Engineer: The target is the BTB domain of human KCTD7: EVVPLNIGGAHFTTRLSTLRCYEDTMLAAMFSGRHYIPTDSEGRYFIDRDGTHFGDVLNFLRSGDLPPRERVRAVYKEAQYYAIGPLLEQLENMQPLKG

The starting minibinder is: QNIFDKNLSKAEREKLAAKYLKRVDRLAKKAPNDEAVILNRFRAEALIKQAEKGRARKGQHELLMKVLKKLEEAVKRAQ

A model of the two together, with the target as the first chain:
């Protein structure tokens, strides 16, 4: 199933299974089928948040890919917002976050 | 109560999770169609379920408290 997303004006399209691959994230809760999901005027599921780095979040969900070092801090902030524990753990082991 | 405390038993985590989920549900029902309420409900539910399963991470209790506060503020603004 293909899901159209609008993250603060940035548009993404992905599979429902990608959004739900980790069961205890904000995205898994949102797309569980148990809840109303807000949409924009064009019917895209809307999250009022900066979408600049959402593509990196999706690439992690799709295939485990991690962002380049210069985007690690920004993606970490988004991973916290979406409560994606596996992504947070991986980023904490990368520069510049790894102490 | 810190639901992410590593010393909690499984039964204690389940009891605390049920308490937090009930609080979240009661708050969200006050403004069920408000976008900020809906999104912060999803964030809170995710964190509570992670805690219920014993998936503790540094700083997650503080994060859950922030999300619950944002949920409460969103409900108040939506009136």
């Amino acid at each position: 199933e293909v899901v159209p997303l609008n993250i603060g004006g940035a548009h993404f399209t992905t599979r429902l299974s990608t959004l739900r691959c980790y069961e205890d994230t904000m995205l898994a809760a949102m797309f569980s089928g148990r809840h109303y999901i807000p949409t924009d005027s064009e019917g895209r599921y809307f999250i009022d948040r900066d979408g600049t780095h959402f593509g990196d979040v999706l690439n992690f969900l799709r295939s485990g890919d991690l962002p380049p070092r210069e985007r690690v801090r920004a993606v970490y902030k988004e991973a916290q917002y979406y409560a994606i524990g596996p992504l947070l753990e991986q980023l904490e082991n990368m520069q510049p976050l790894k102490g | 109560q810190n639901i992410f405390d590593k010393n909690l038993s499984k039964a204690e985590r389940e009891k605390l999770a049920a308490k937090y989920l009930k609080r979240v549900d009661r708050l969200a029902k006050k403004a069920p169609n408000d976008e900020a309420v809906i999104l912060n409900r999803f964030r809170a539910e995710a964190l509570i379920k992670q805690a219920e399963k014993g998936r503790a991470r540094k700083g997650q209790h503080e994060l859950l408290m922030k999300v619950l506060k944002k949920l409460e503020e969103a409900v108040k603004r939506a009136q």

Analyst: All structures and binding changes here come from computational prediction, not from laboratory measurement.

Engineer: With the starting binder as the reference, would binding remain the same if E35N/R57K were the only difference?

Analyst: Yes, predicted binding stays about the same, and the reference stands. Binder Asn35 only grazes target Pro38 and Phe46, where Glu35 rests. Lys57 keeps the salt bridge to target Glu92 but loses arginine's contact with Leu88, so these packing contacts appear to be negotiable.

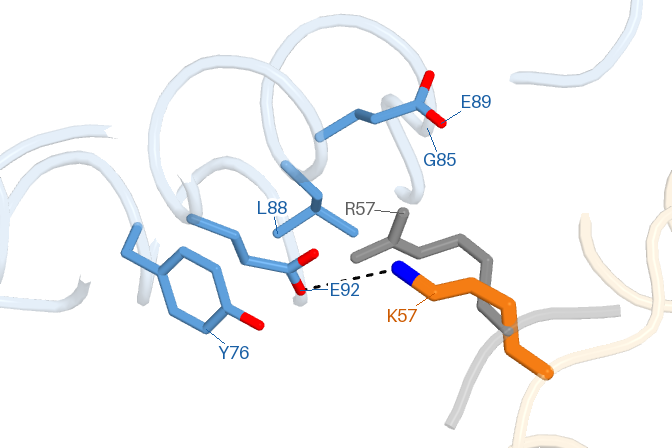
R57K near target Leu88 and Glu92, with the old side chain gray, the new one orange and target residues blue. The close-ups each come from a single predicted structure, whose polar contacts are dashed; only those that persist from model to model count as bonds in the text.

Engineer: How would F42Y/E45N change engagement with the target?

Analyst: It weakens predicted engagement. Binder Tyr42 keeps phenylalanine's contacts with target Ala29, Met30 and His35, adding a hydrogen bond to the Tyr36 backbone. Asn45 loses glutamate's light touch on target Ala29 and His35. Either mutation could be responsible.

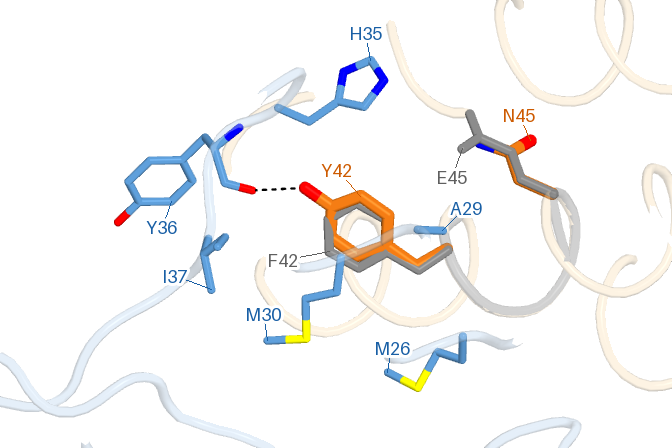
F42Y/E45N beside target Ala29, Met30, His35 and Tyr36.

Engineer: Does I38A/L39Y/R43L make the binder stickier?

Analyst: No, it is predicted to be far less sticky, with no reliable placement on the target. In the reference, Ile38 meets target Tyr36 and Pro38, Leu39 sits against target Met26, Met30 and Ile47, and Arg43 hydrogen-bonds to the target's Tyr81 backbone. Changing all three probably disrupts the interface core.

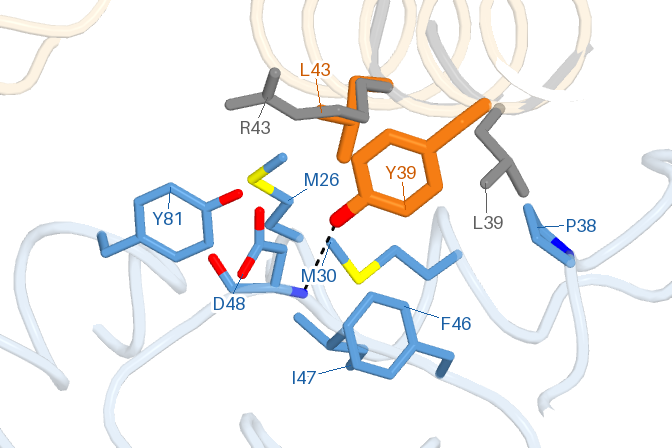
L39Y/R43L near target Met26, Ile47 and Tyr81, with the old binder laid onto the new pose.

Engineer: If only K53E/R55N changed, would binding hold?

Analyst: Yes, computed binding is about level, and the reference stays. Binder Glu53 puts a negative charge beside target Glu23 and Asp24, replacing lysine's salt bridges, while Asn55 trades a salt bridge with Asp24 for a hydrogen bond. Such tolerance suggests these charge pairs contribute little.

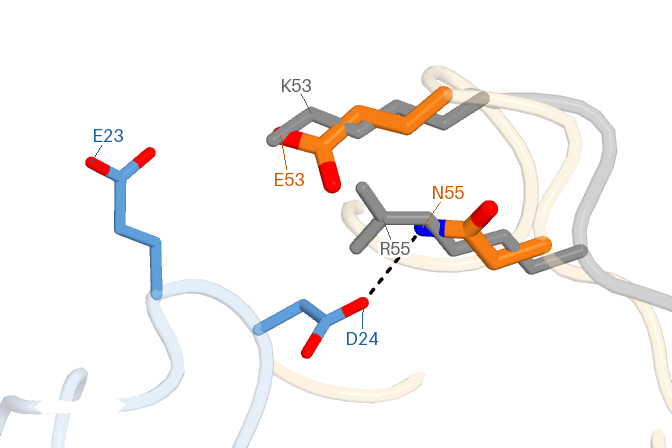
K53E/R55N beside target Glu23 and Asp24.

Engineer: What would R43F/K49Y do to engagement?

Analyst: Predicted engagement falls sharply, leaving no trustworthy bound arrangement. The reference's Arg43 lies along target Met26 and Tyr81, and its Lys49 against target Asp24. Phenylalanine's side chain cannot reproduce arginine's hydrogen bond, a plausible cause, though Tyr49 may share the blame.

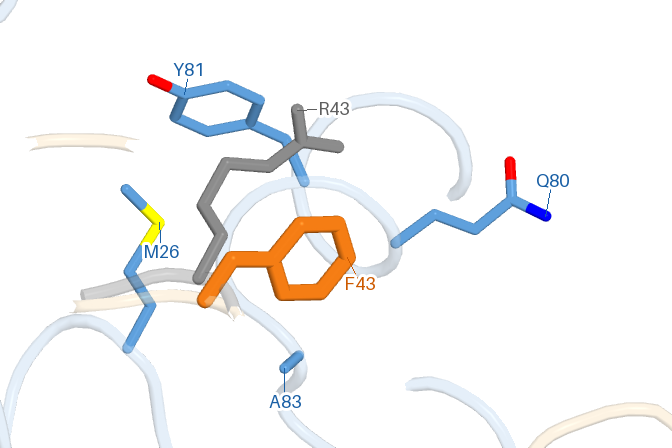
R43F near target Met26, Gln80, Tyr81 and Ala83.

Engineer: Is the binder stickier with K49Y/R55H?

Analyst: No, it is modelled as less sticky. Binder Tyr49 only skims target Asp24, His55 replaces a salt bridge to that residue with a hydrogen bond, and binder Lys53 lets go of it too. This milder loss, also with Tyr49, hints that R43F accounts for much of the previous collapse.

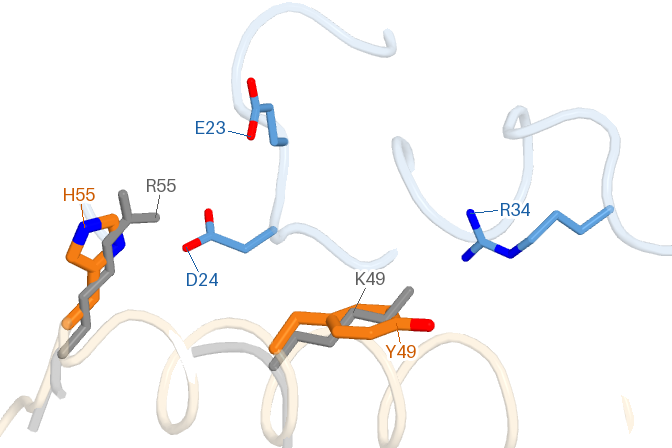
K49Y/R55H beside target Glu23, Asp24 and Arg34.

Engineer: Would binding remain the same with E35V/R41H/Q50Y?

Analyst: No, it is expected to decrease. Binder Gln50 hydrogen-bonds to the target backbone at Asp24 and Ala83, whereas Tyr50 reaches Gly85, Pro86 and Glu89 instead. Val35 loses target Phe46, His41 makes no lasting contact, and binder Ile38 leaves target Tyr36 and Pro38. Tyrosine's new contacts apparently fail to compensate.

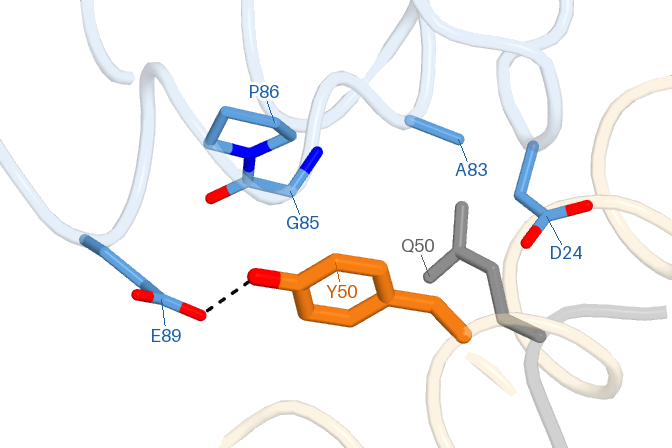
Q50Y among target Asp24, Ala83, Gly85, Pro86 and Glu89.

Engineer: How would R41T/Q50R affect engagement?

Analyst: Computed engagement weakens. Binder Arg50 forms a salt bridge with target Asp24 but gives up glutamine's backbone hydrogen bonds, and Thr41 loses a faint contact with target His35. Glutamine's amide may suit this spot because it links two stretches of target backbone, although position 41 also changes in both designs.

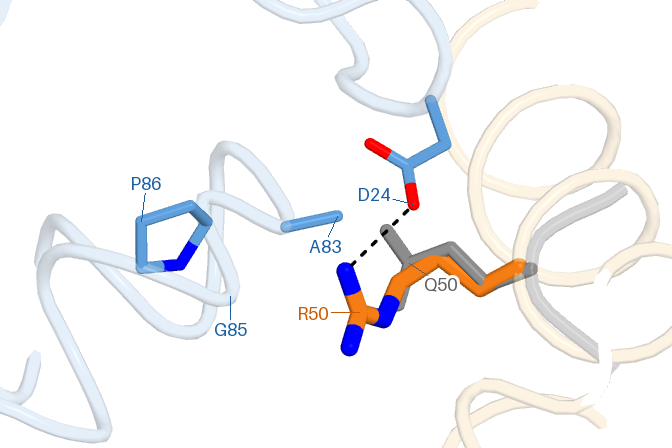
Q50R near target Asp24 and Ala83.

Engineer: Does A28V/L39H/R55K make it stickier?

Analyst: Yes, slightly stickier in the prediction, and this becomes the reference. Binder His39 retains leucine's contacts with target Met26, Met30 and Ile47 and adds a hydrogen bond to the Phe46 backbone. Binder Phe42 gains target Met26 and Ile37. Neither Val28 nor Lys55 consistently touches the target, but the small gain cannot be assigned to one mutation.

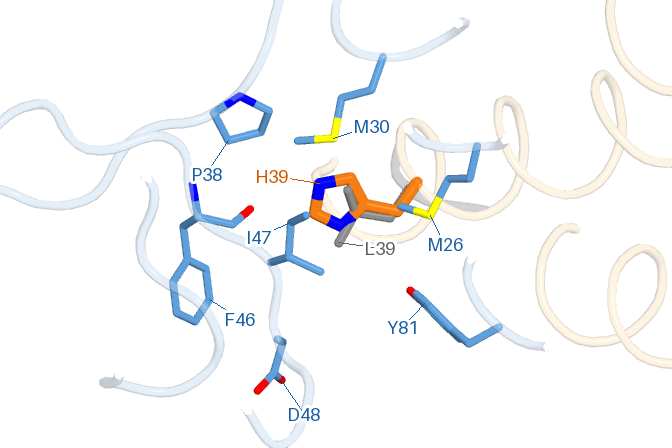
L39H among target Met26, Met30, Phe46 and Ile47.

Engineer: If H39L/K49L were the only difference from that reference, would binding stay the same?

Analyst: No, predicted binding increases, making this the reference. Binder Leu39 returns, keeping the hydrophobic contacts without histidine's hydrogen bond. Leu49 still meets target Asp24 but removes a positive charge near target Arg34, and binder Glu45 gains a salt bridge to Arg34 and a hydrogen bond to target His35. Easing repulsion while preserving packing, which Tyr49 largely loses, may explain the gain.

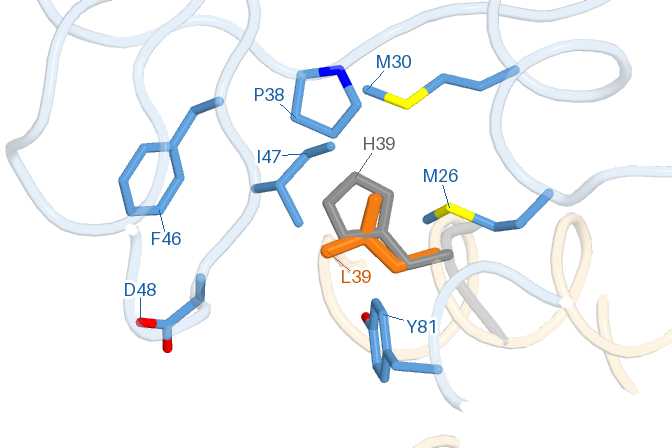
H39L among target Met26, Met30, Phe46 and Ile47.

Engineer: How would R41Y/K55P change engagement?

Analyst: It weakens modelled engagement. Binder Tyr41 keeps the packing and hydrogen bond that Arg41 now makes with target His35. Pro55 loses the salt bridge to target Asp24 that Lys55 forms in this reference. Since Asn55 is tolerated without that bridge, the cause may instead be proline constraining the loop, or tyrosine disturbing its neighbors.

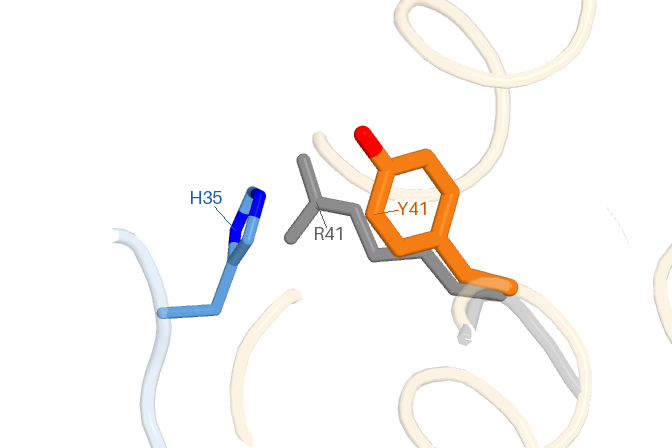
R41Y beside target His35.

Engineer: Does L47F/R57I give a stickier binder?

Analyst: No, it is predicted to be about equally sticky, so neither mutation is kept. Binder Phe47 touches target Ala83 just as leucine does. Ile57 loses the salt bridge to target Glu92 but rests against Gly85 and Leu88, suggesting that charge is optional here.

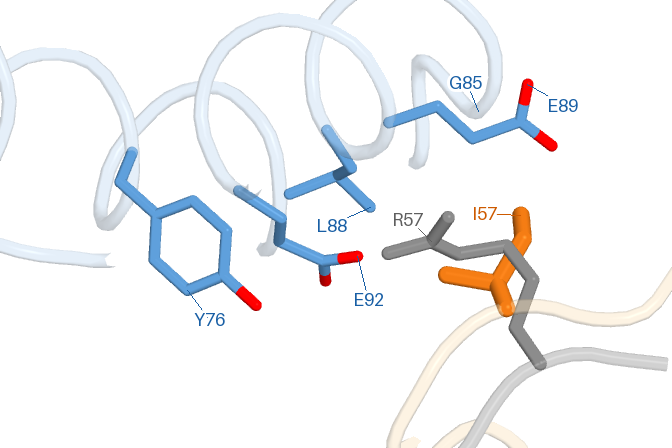
R57I near target Gly85, Leu88 and Glu92.

Engineer: Would E45L/A46T leave binding as it is?

Analyst: No, computed binding drops steeply. Binder Leu45 loses glutamate's bonds to target Arg34 and His35. Thr46 adds packing and a backbone hydrogen bond at target Met26, yet binder Leu39 loses Met26 and Ile47. The lost polar contacts may matter, or threonine's branched side chain may wedge the helix away where alanine fits closely.

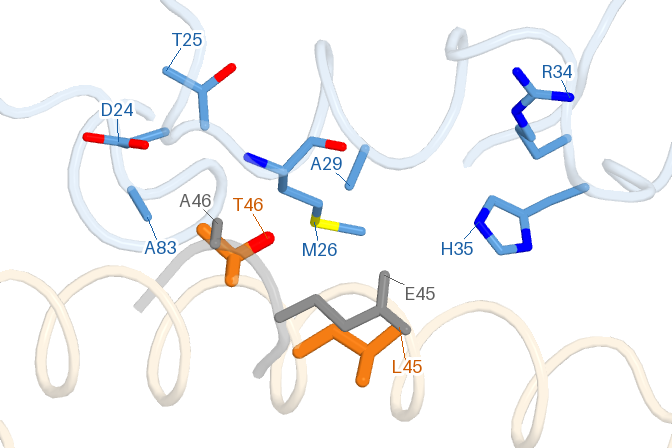
E45L/A46T near target Thr25, Met26, Arg34 and His35.

Engineer: What happens to engagement with E35P/R41K?

Analyst: Predicted engagement is essentially unchanged, and the reference remains. Binder Pro35 keeps target Pro38, losing both the Phe46 contact and a like charge near Asp48. Lys41 still hydrogen-bonds to target His35. Binder Glu45 loses its bonds to target Arg34 and His35 without net cost, which casts more suspicion on Thr46 in the previous design.

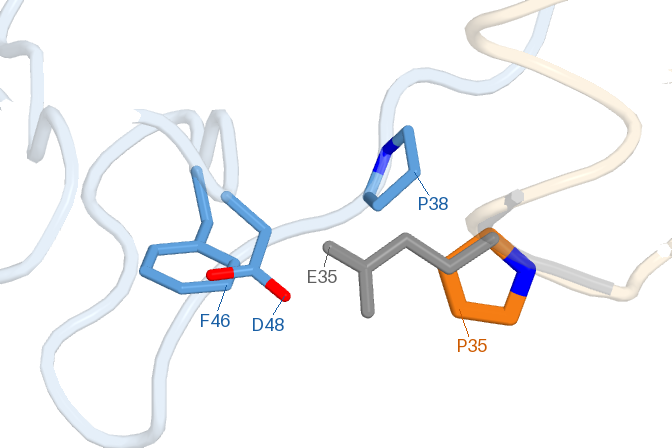
E35P beside target Pro38, Phe46 and Asp48.

Engineer: Does F42L/Q50H make the binder stickier?

Analyst: No, it is expected to be far less sticky. Binder Leu42 touches all of phenylalanine's partners plus target Ile37, though it may fill the space less well than a ring. His50 hydrogen-bonds to target Asp24 but lacks glutamine's backbone bonds, and binder Leu39 loses target Met30 and Ile47. Both mutations could contribute.

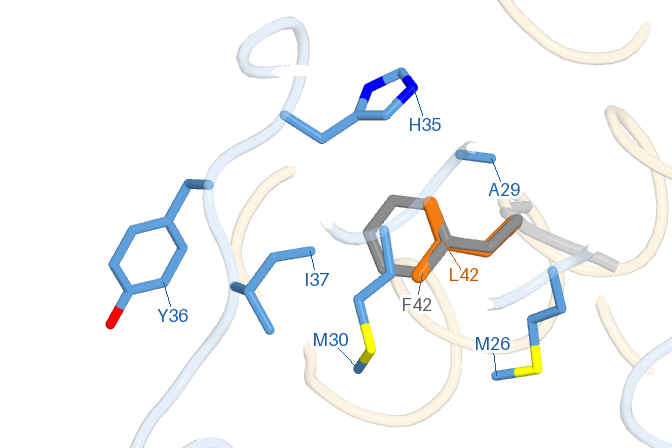
F42L among target Met26, Ala29, Met30, His35 and Ile37.

Engineer: With N33Y/I38V as the only difference, would binding remain the same?

Analyst: No, predicted binding increases, and this becomes the reference. In a binder loop, Tyr33 now lies against target Tyr36, where Asn33 has no stable contact. The smaller Val38 preserves isoleucine's contacts with target Tyr36 and Pro38. Aromatic packing is an appealing explanation, but the two mutations are not separated.

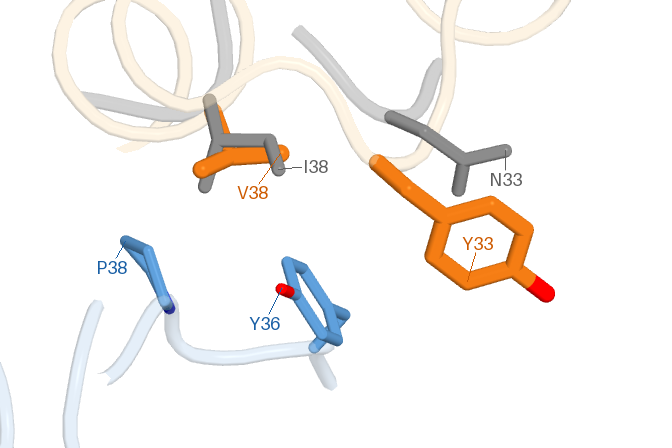
N33Y/I38V beside target Tyr36 and Pro38.

Engineer: How would Y33D/L39F/R57K alter engagement?

Analyst: It weakens computed engagement. Binder Asp33 only brushes target Tyr36, while Lys57 retains arginine's contacts. Phe39 keeps leucine's partners and also reaches target Pro38, from which binder Glu35 and Val38 withdraw. The larger ring may crowd its neighbors off the target.

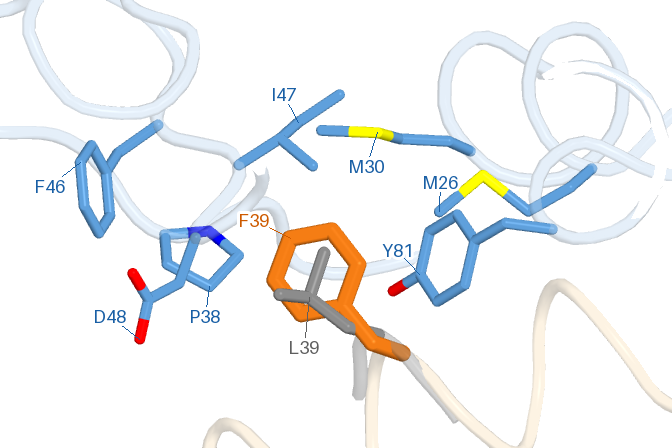
L39F among target Met26, Met30, Pro38 and Ile47.

Engineer: Is it stickier with F42Y/K55Y?

Analyst: No, it is modelled as about equally sticky, so the reference holds. Binder Tyr42 preserves the ring contacts and again hydrogen-bonds to the target's Tyr36 backbone, while Tyr55 gives up the salt bridge to target Asp24. Tyrosine seems acceptable at 42, pointing tentatively to E45N for the earlier F42Y/E45N loss.

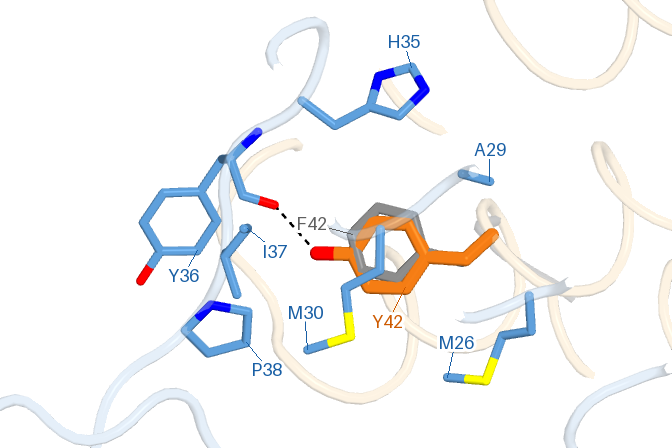
F42Y near target Met26, Met30, His35 and Tyr36.

Engineer: If only Y33D/L39Q changed, would binding stay the same?

Analyst: Yes, predicted binding is about the same, and the reference is retained. Binder Gln39 loses target Met30 but keeps Met26 and Ile47, adding hydrogen bonds to Tyr81 and the Asp48 backbone. Asp33 again scarcely reaches target Tyr36. Either glutamine's bonds offset that loss, or Tyr33 matters less than its contact suggests.

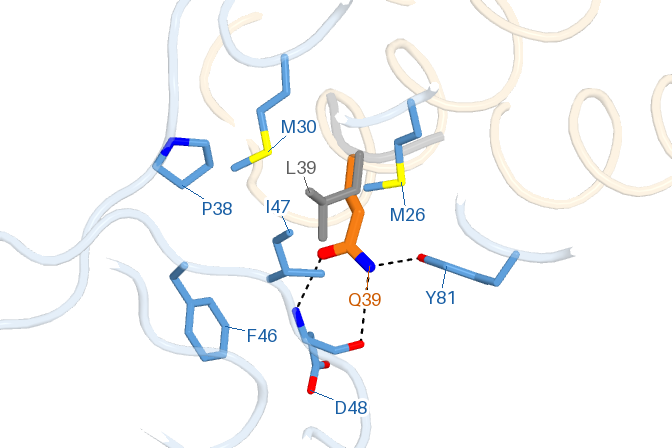
L39Q among target Met26, Ile47, Asp48 and Tyr81.

Engineer: Which design is best overall?

Analyst: The one carrying A28V/N33Y/I38V/K49L/R55K, which has a confidently modelled interface and is predicted to bind far better than the start: QNIFDKNLSKAEREKLAAKYLKRVDRLVKKAPYDEAVVLNRFRAEALILQAEKGKARKGQHELLMKVLKKLEEAVKRAQ

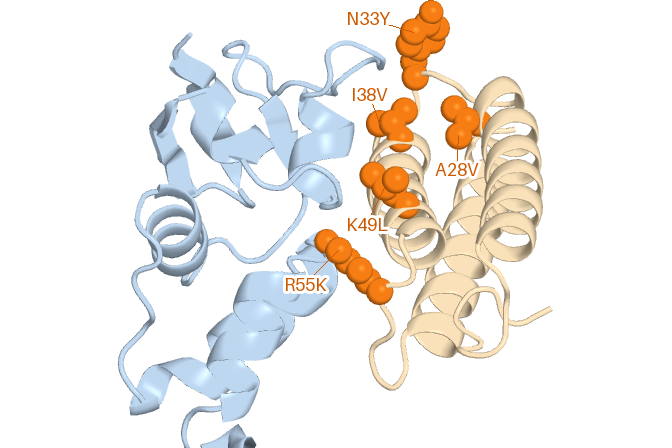
The whole final complex, with the target pale blue, the binder pale orange and side chains that differ from the start as orange spheres.

Engineer: What does this target want from a binder?

Analyst: The predictions favor an interface carried by the binder's second helix, though grouped mutations make each residue's role an inference. Against the target's patch around Met26 and Met30, they favor an aromatic ring at binder position 42 and a medium-sized side chain at 39, either leucine or a polar residue that finds hydrogen bonds. They also favor keeping Arg43 and Gln50, which bond to the target backbone, with small Ala46 against target Thr25.

Around that core, the best design has Tyr33 and Val38 against target Tyr36, Arg41 and Glu45 at target His35, and uncharged Leu49 against target Glu23 and Asp24. Binder positions 35, 47, 53, 55 and 57 look more forgiving. The predictions argue against hydrophobic replacements at 43, phenylalanine or tyrosine at 39, tyrosine at 49, replacing Gln50 or Glu45, and possibly threonine at 46 or proline at 55.